User: A tryptophan sits on a strand at the binding site of this target, the ribosomal protein bS18-alanine N-acetyltransferase from Clostridia.

Target sequence: MPDVQIRALTEADVPAVHEIERLCFPMPWSEASILHDLTENPAARWLTLLEDGRLAAYAGMWLIIDEAHVTNVAVHPDFRRRGYGERILRALMDLARDTCMGLITLEVRRSNEAAQALYHKAGFLDVGYRKRYYEDNKEDALIMYCQL

Starting minibinder: MVRYSLFVNGELKLSRLSEEETRSLGLMEFFQVYVRYEKGRVSEEDKISIVLERRGRSITIPFRIDQYRI

Modelled complex:
């Protein structure tokens, strides 16, 4: 049985996180921007999930006064269908709860049915849309939230 | 009420007061408005930050130009 560990992201993890970012998102943050968010943004919290020491998933959020805003959730393609997306998301929600956030919110592409299903399973509800939110194709974002 | 104030290199460039507190803070959308307006006049060397004020409290989020993942 694989050893699965969830822990805070470190600077040493950033290259591996960036590689997953490039694989998963059409408009990935640069390695420099990930490092900046980790080291210069006091609101940022990042978690990683490792399987046998390999970085398999990560998630980030910003703790903004009394609301957590999810910035990224990603699973390395080679580690999909192992429940890691749900595990890292629930760990992020636990951290938001433990830091006294009243709710957690996110934006997701209306076309991203897999991510929406994951968020619904975790207790997120649909609450609105942001028109033409995504720069690559001008797709609307679905706004989702979960009360903590 | 939420106030967003965007600074570039310490200078206030954009401010917005919003009454929508319960659906999402819209911080990334506010940042996008500024980036679209500037259309290449802002670079990776610029120090961008947004101060968000809510319920008598504030937080500063430092940005790099490419961080809007949209």
């Amino acid at each position: 049985m694989p050893d699965v560990q969830i822990r805070a992201l470190t600077e040493a993890d950033v290259p591996a996180v960036h590689e997953i970012e490039r694989l998963c998102f059409p408009m990935p943050w640069s390695e420099a921007s990930i490092l900046h968010d980790l080291t210069e943004n006091p609101a940022a919290r990042w978690l990683t999930l490792l399987e046998d020491g390999r970085l398999a998933a990560y998630a980030g959020m910003w703790l903004i006064i009394d609301e957590a805003h999810v910035t990224n959730v990603a699973v390395h393609p080679d580690f999909r269908r192992r429940g890691y997306g749900e595990r890292i998301l629930r760990a992020l929600m636990d951290l938001a709860r433990d830091t006294c956030m009243g709710l957690i919110t996110l934006e997701v592409r209306r076309s991203n049915e897999a991510a929406q299903a994951l968020y619904h399973k975790a207790g997120f509800l649909d609450v609105g849309y942001r028109k033409r939110y995504y720069e690559d194709n001008k797709e609307d974002a679905l706004i989702m939230y979960c009360q903590l | 009420m939420v106030r967003y104030s965007l600074f570039v290199n310490g200078e206030l460039k954009l401010s917005r007061l919003s009454e929508e507190e319960t659906r999402s803070l819209g911080l990334m959308e506010f940042f996008q408005v500024y980036v679209r307006y500037e259309k290449g006049r802002v670079s990776e060397e610029d120090k961008i930050s947004i101060v968000l004020e809510r319920r008598g409290r504030s937080i500063t989020i430092p940005f790099r130009i490419d961080q809007y993942r949209i």

How does the binder meet it?

Reply: The target's W62 touches the binder's first helix, fourth strand and the loop that follows. All structures and binding effects here come from calculation rather than experiment.

User: What does R36->M do in the binder's first helix?

Reply: Predicted affinity falls. Arginine makes a salt bridge with target E135 and a hydrogen bond to the R132 backbone. Methionine's uncharged side chain supplies neither, which probably outweighs removing a positive charge near target K138.

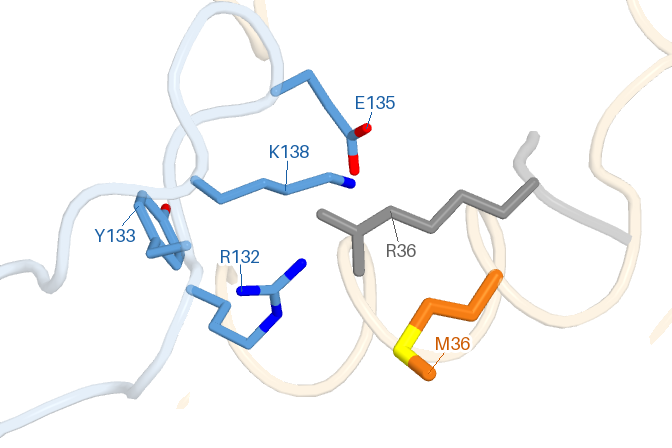
R36->M near target R132, E135 and K138, with the old side chain gray, the new one orange and target residues blue. Throughout, dashed lines are the polar contacts of just the one model drawn; the discussion ignores those that don't recur across predictions.

User: And I61->N, on the fourth strand?

Reply: It ranks far lower. Isoleucine rests against target W62, whereas the asparagine variant cannot be placed reliably. A polar amide is probably a poor partner for that aromatic surface.

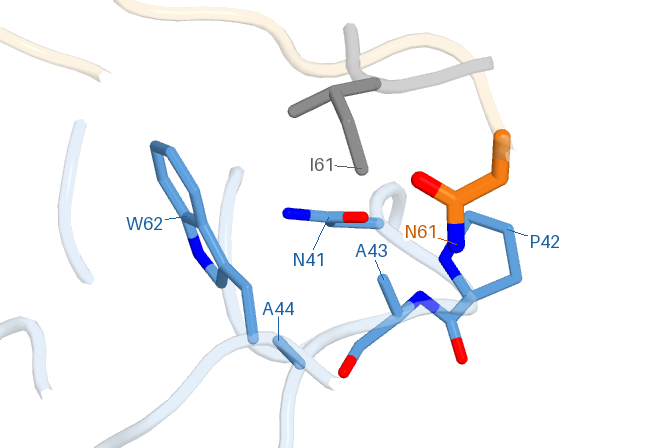
I61->N overlaid on the earlier pose, near target A43 and W62.

User: R23->P, in the first helix?

Reply: Predicted binding is improved, and this becomes the reference. Arginine only grazes target T105, while proline packs against I65 and E67. Binder S24 also switches its hydrogen bonding from target R130 to E67, so the benefit may involve repositioning the helix.

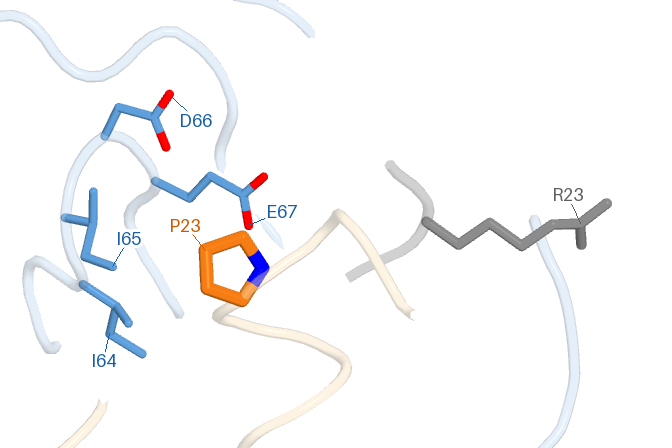
R23->P near target I65 and E67, with the old binder overlaid on the new pose.

User: R64->N, in the binder's tail loop?

Reply: This is expected to hurt. Both residues hydrogen-bond to target S33 and touch H36, but only arginine also packs against A32. Its length probably helps cover this target helix.

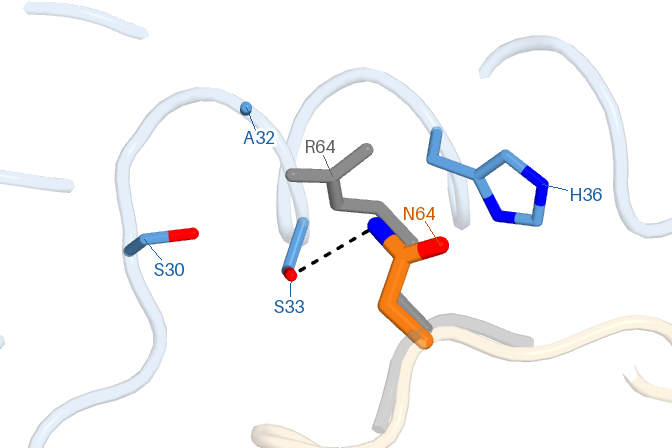
R64->N beside target A32, S33 and H36.

User: Q67->K, in the same loop?

Reply: Predicted affinity falls sharply. Glutamine lies against target W29 and S33, hydrogen-bonding to D37 and, through its own backbone, to W29. Lysine holds no lasting contact despite the acidic D37, suggesting that the amide's fit matters more than charge.

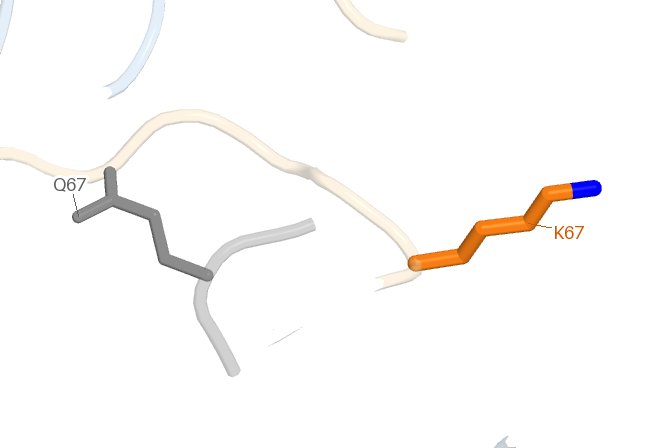
Q67->K, with the old binder overlaid on the new pose.

User: What about two tail mutations, D66->S and I70->M?

Reply: The variant is far inferior by the score. Serine keeps hydrogen bonds to target S30 and S33 but loses aspartate's bond to the S30 backbone. Methionine forms a main-chain bond with target E135, where isoleucine had only glancing contacts. Binder F31 also leaves target W62. Neither mutation can be blamed individually.

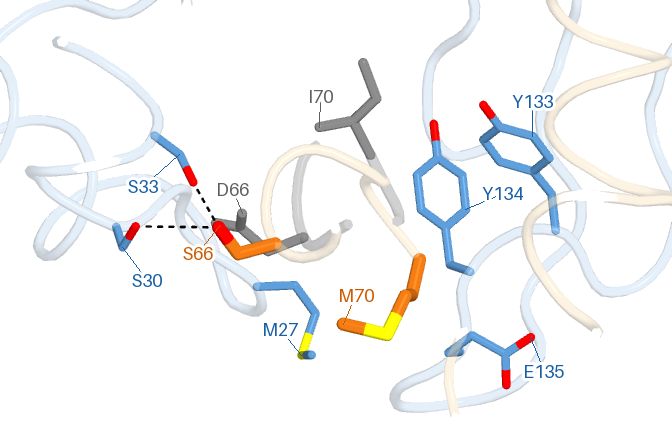
D66->S and I70->M near target S30, S33 and E135, with the old binder overlaid on the new pose.

User: Back in the helix, P23->T?

Reply: It ranks lower. Threonine's backbone hydrogen-bonds to target E67, but proline's packing on I65 and E67 disappears. That packing appears to be worth more than the bond alone.

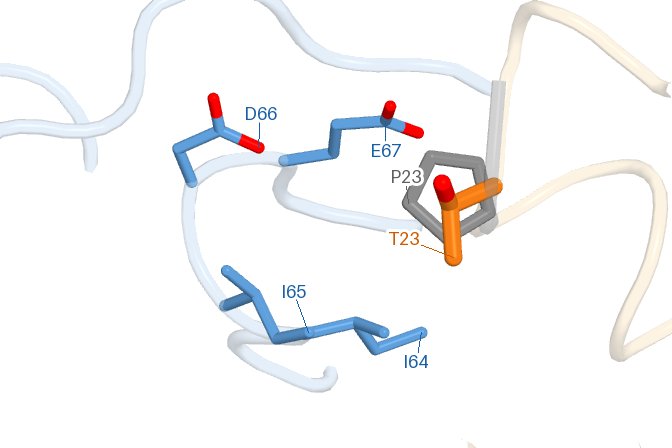
P23->T beside target I65 and E67.

User: S24->Y in the helix, with R69->Q in the tail?

Reply: Predicted binding is reduced. Tyrosine spreads over target W62, I64, H69 and T71 but gives up serine's hydrogen bonds to E67 and T105. Glutamine settles against target E135, which arginine only brushed. The lost bonds may matter, though the mutations' effects cannot be separated.

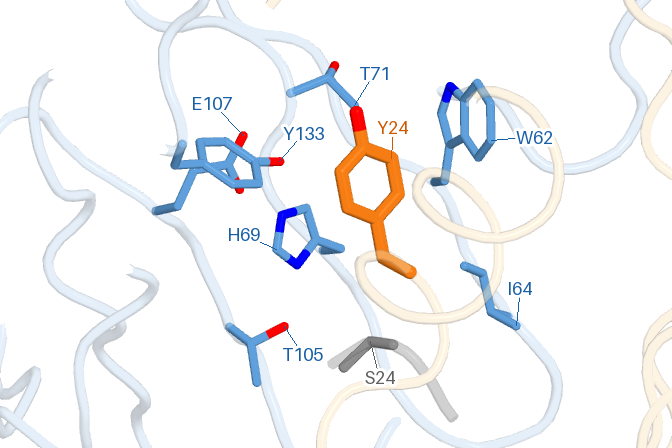
S24->Y among target W62, I64, H69 and T71.

User: M28->L in the helix, with R57->K on the fourth strand?

Reply: The pair is expected to hurt. Methionine reaches target W62, H69 and E107, while branched leucine keeps only W62. Lysine touches target I65, where arginine had no stable partner. Leucine's shorter reach is a plausible but unisolated cause.

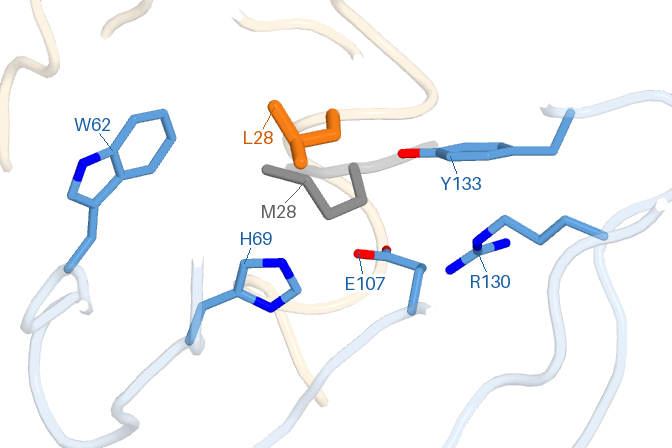
M28->L near target W62, H69 and E107.

User: And M28->Y alone?

Reply: This is inferior by the score. Tyrosine keeps target W62 and H69 and trades E107 for Y133, while binder F31 loses W62 and binder L27 loses I64. A flexible chain may fit here better than a rigid ring.

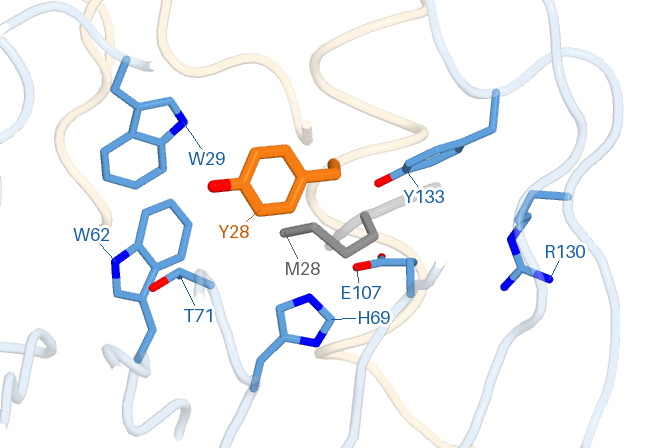
M28->Y among target W62, H69, E107 and Y133.

User: V35->R, farther along the helix?

Reply: Predicted affinity rises, making this the reference. Valine has no lasting target contact. Arginine reaches a salt bridge with target E135 and hydrogen-bonds to the Y133 backbone, so length and positive charge seem to suit this loop.

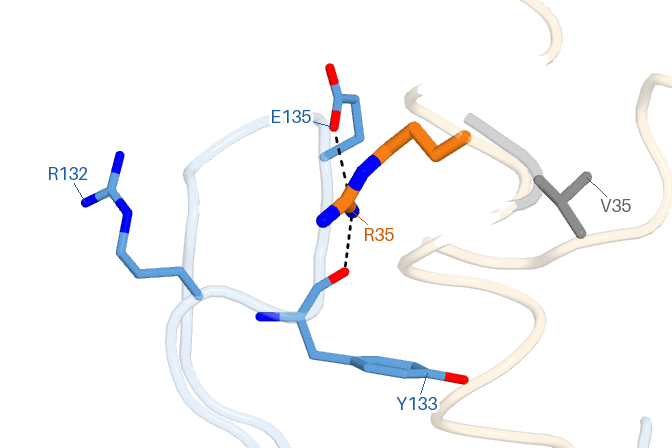
V35->R near target Y133 and E135, with the old binder overlaid on the new pose.

User: I59->Q on the fourth strand, with R64->W in the tail?

Reply: They rank much lower. Glutamine replaces isoleucine's packing on target A43 and I64 with hydrogen bonds to the L63 and I65 backbone. Tryptophan covers target A32, S33 and H36 but lacks arginine's bond to S33. Either loss could contribute.

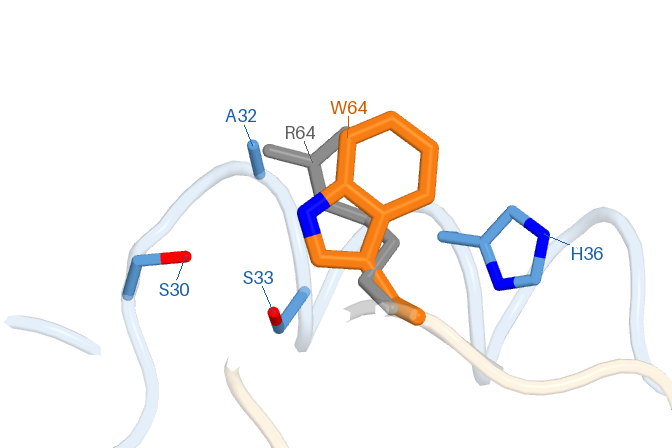
R64->W against target A32, S33 and H36.

User: P23->Y and E38->R, both in the helix?

Reply: This variant is superior by the score and becomes the reference. Tyrosine retains proline's packing on target I64, I65 and E67, and its backbone adds a hydrogen bond to E67. Arginine forms a salt bridge with target E135, where the like-charged glutamate had no steady partner. Both look useful, but the credit cannot be divided.

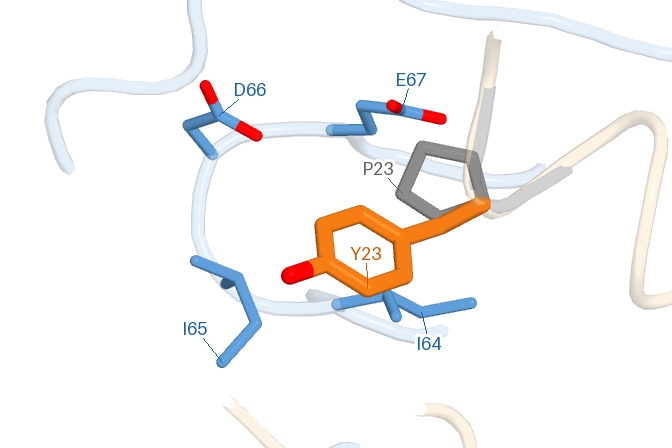
P23->Y beside target I64, I65 and E67.

User: K39->Y, in the loop after the helix, with R64->N?

Reply: Predicted binding is greatly reduced. Lysine and tyrosine both merely skim target E135. Asparagine again loses target A32, and binder S24 loses its bonds to E67. R64->N ranks lower alone on an earlier reference, so it probably contributes, but may not explain the whole drop.

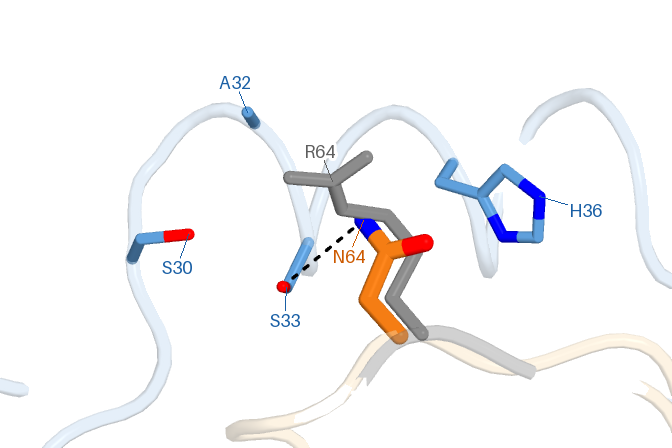
R64->N near target A32, S33 and H36.

User: L27->M, in the helix?

Reply: Predicted binding is essentially unchanged, so the reference stays. Both hydrophobic side chains contact target W62 and H69. Methionine adds I64, while binder D66 loses its bond to the target S30 backbone, perhaps offsetting that gain.

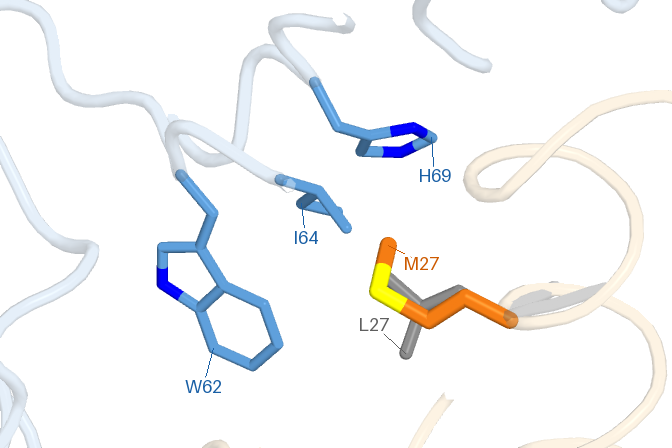
L27->M beside target W62, I64 and H69.

User: I70->V, at the binder's C-terminus?

Reply: It ranks about level and is not kept. Isoleucine grazes target M27, R109 and Y134, while the smaller valine packs against Y133. This terminal position seems to tolerate the trim.

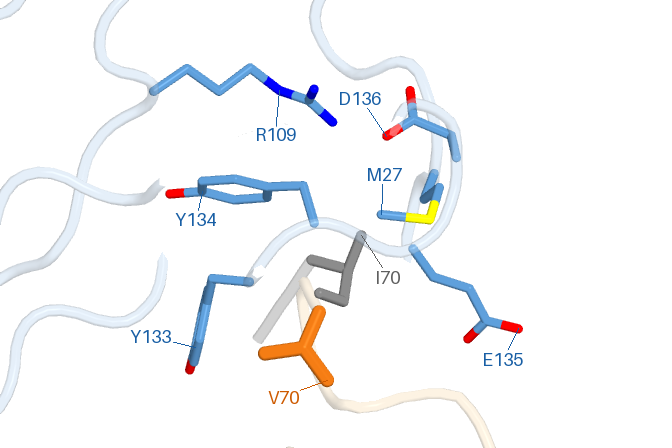
I70->V near target M27, R109, Y133 and Y134.

User: Which design ranks highest overall?

Reply: The one carrying R23->Y, V35->R and E38->R relative to the start. It ranks far higher than the starting binder, with a confidently predicted interface.

Final sequence: MVRYSLFVNGELKLSRLSEEETYSLGLMEFFQVYRRYRKGRVSEEDKISIVLERRGRSITIPFRIDQYRI

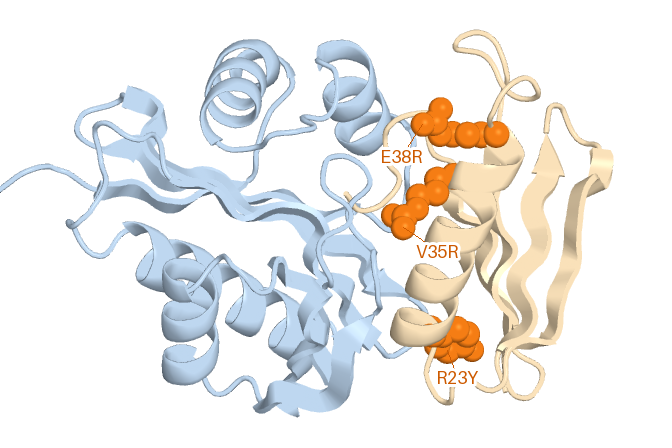
The whole final complex, with the target pale blue, the binder pale orange and side chains that differ from the start as orange spheres.

User: What does this target want from a binder?

Reply: The predictions favor hydrophobic cover for target W62, I64 and I65, supplied by binder I59, I61, F31 and leucine or methionine at 27, with flexible M28 alongside. Position 23 suits a residue that packs on target I65 and E67, such as proline or tyrosine, while small, polar S24 bonds to E67. The target's R132 to E135 loop favors arginines at binder positions 35, 36 and possibly 38. In the binder's tail, R64, D66 and Q67 supply polar contacts around target S33.

The predictions argue against asparagine at binder position 61 or 64, lysine at 67, threonine at 23, tyrosine at 28 and methionine at 36. A polar residue at 59, bulk at 24 and serine at 66 are also suspect, though each appears only alongside another mutation.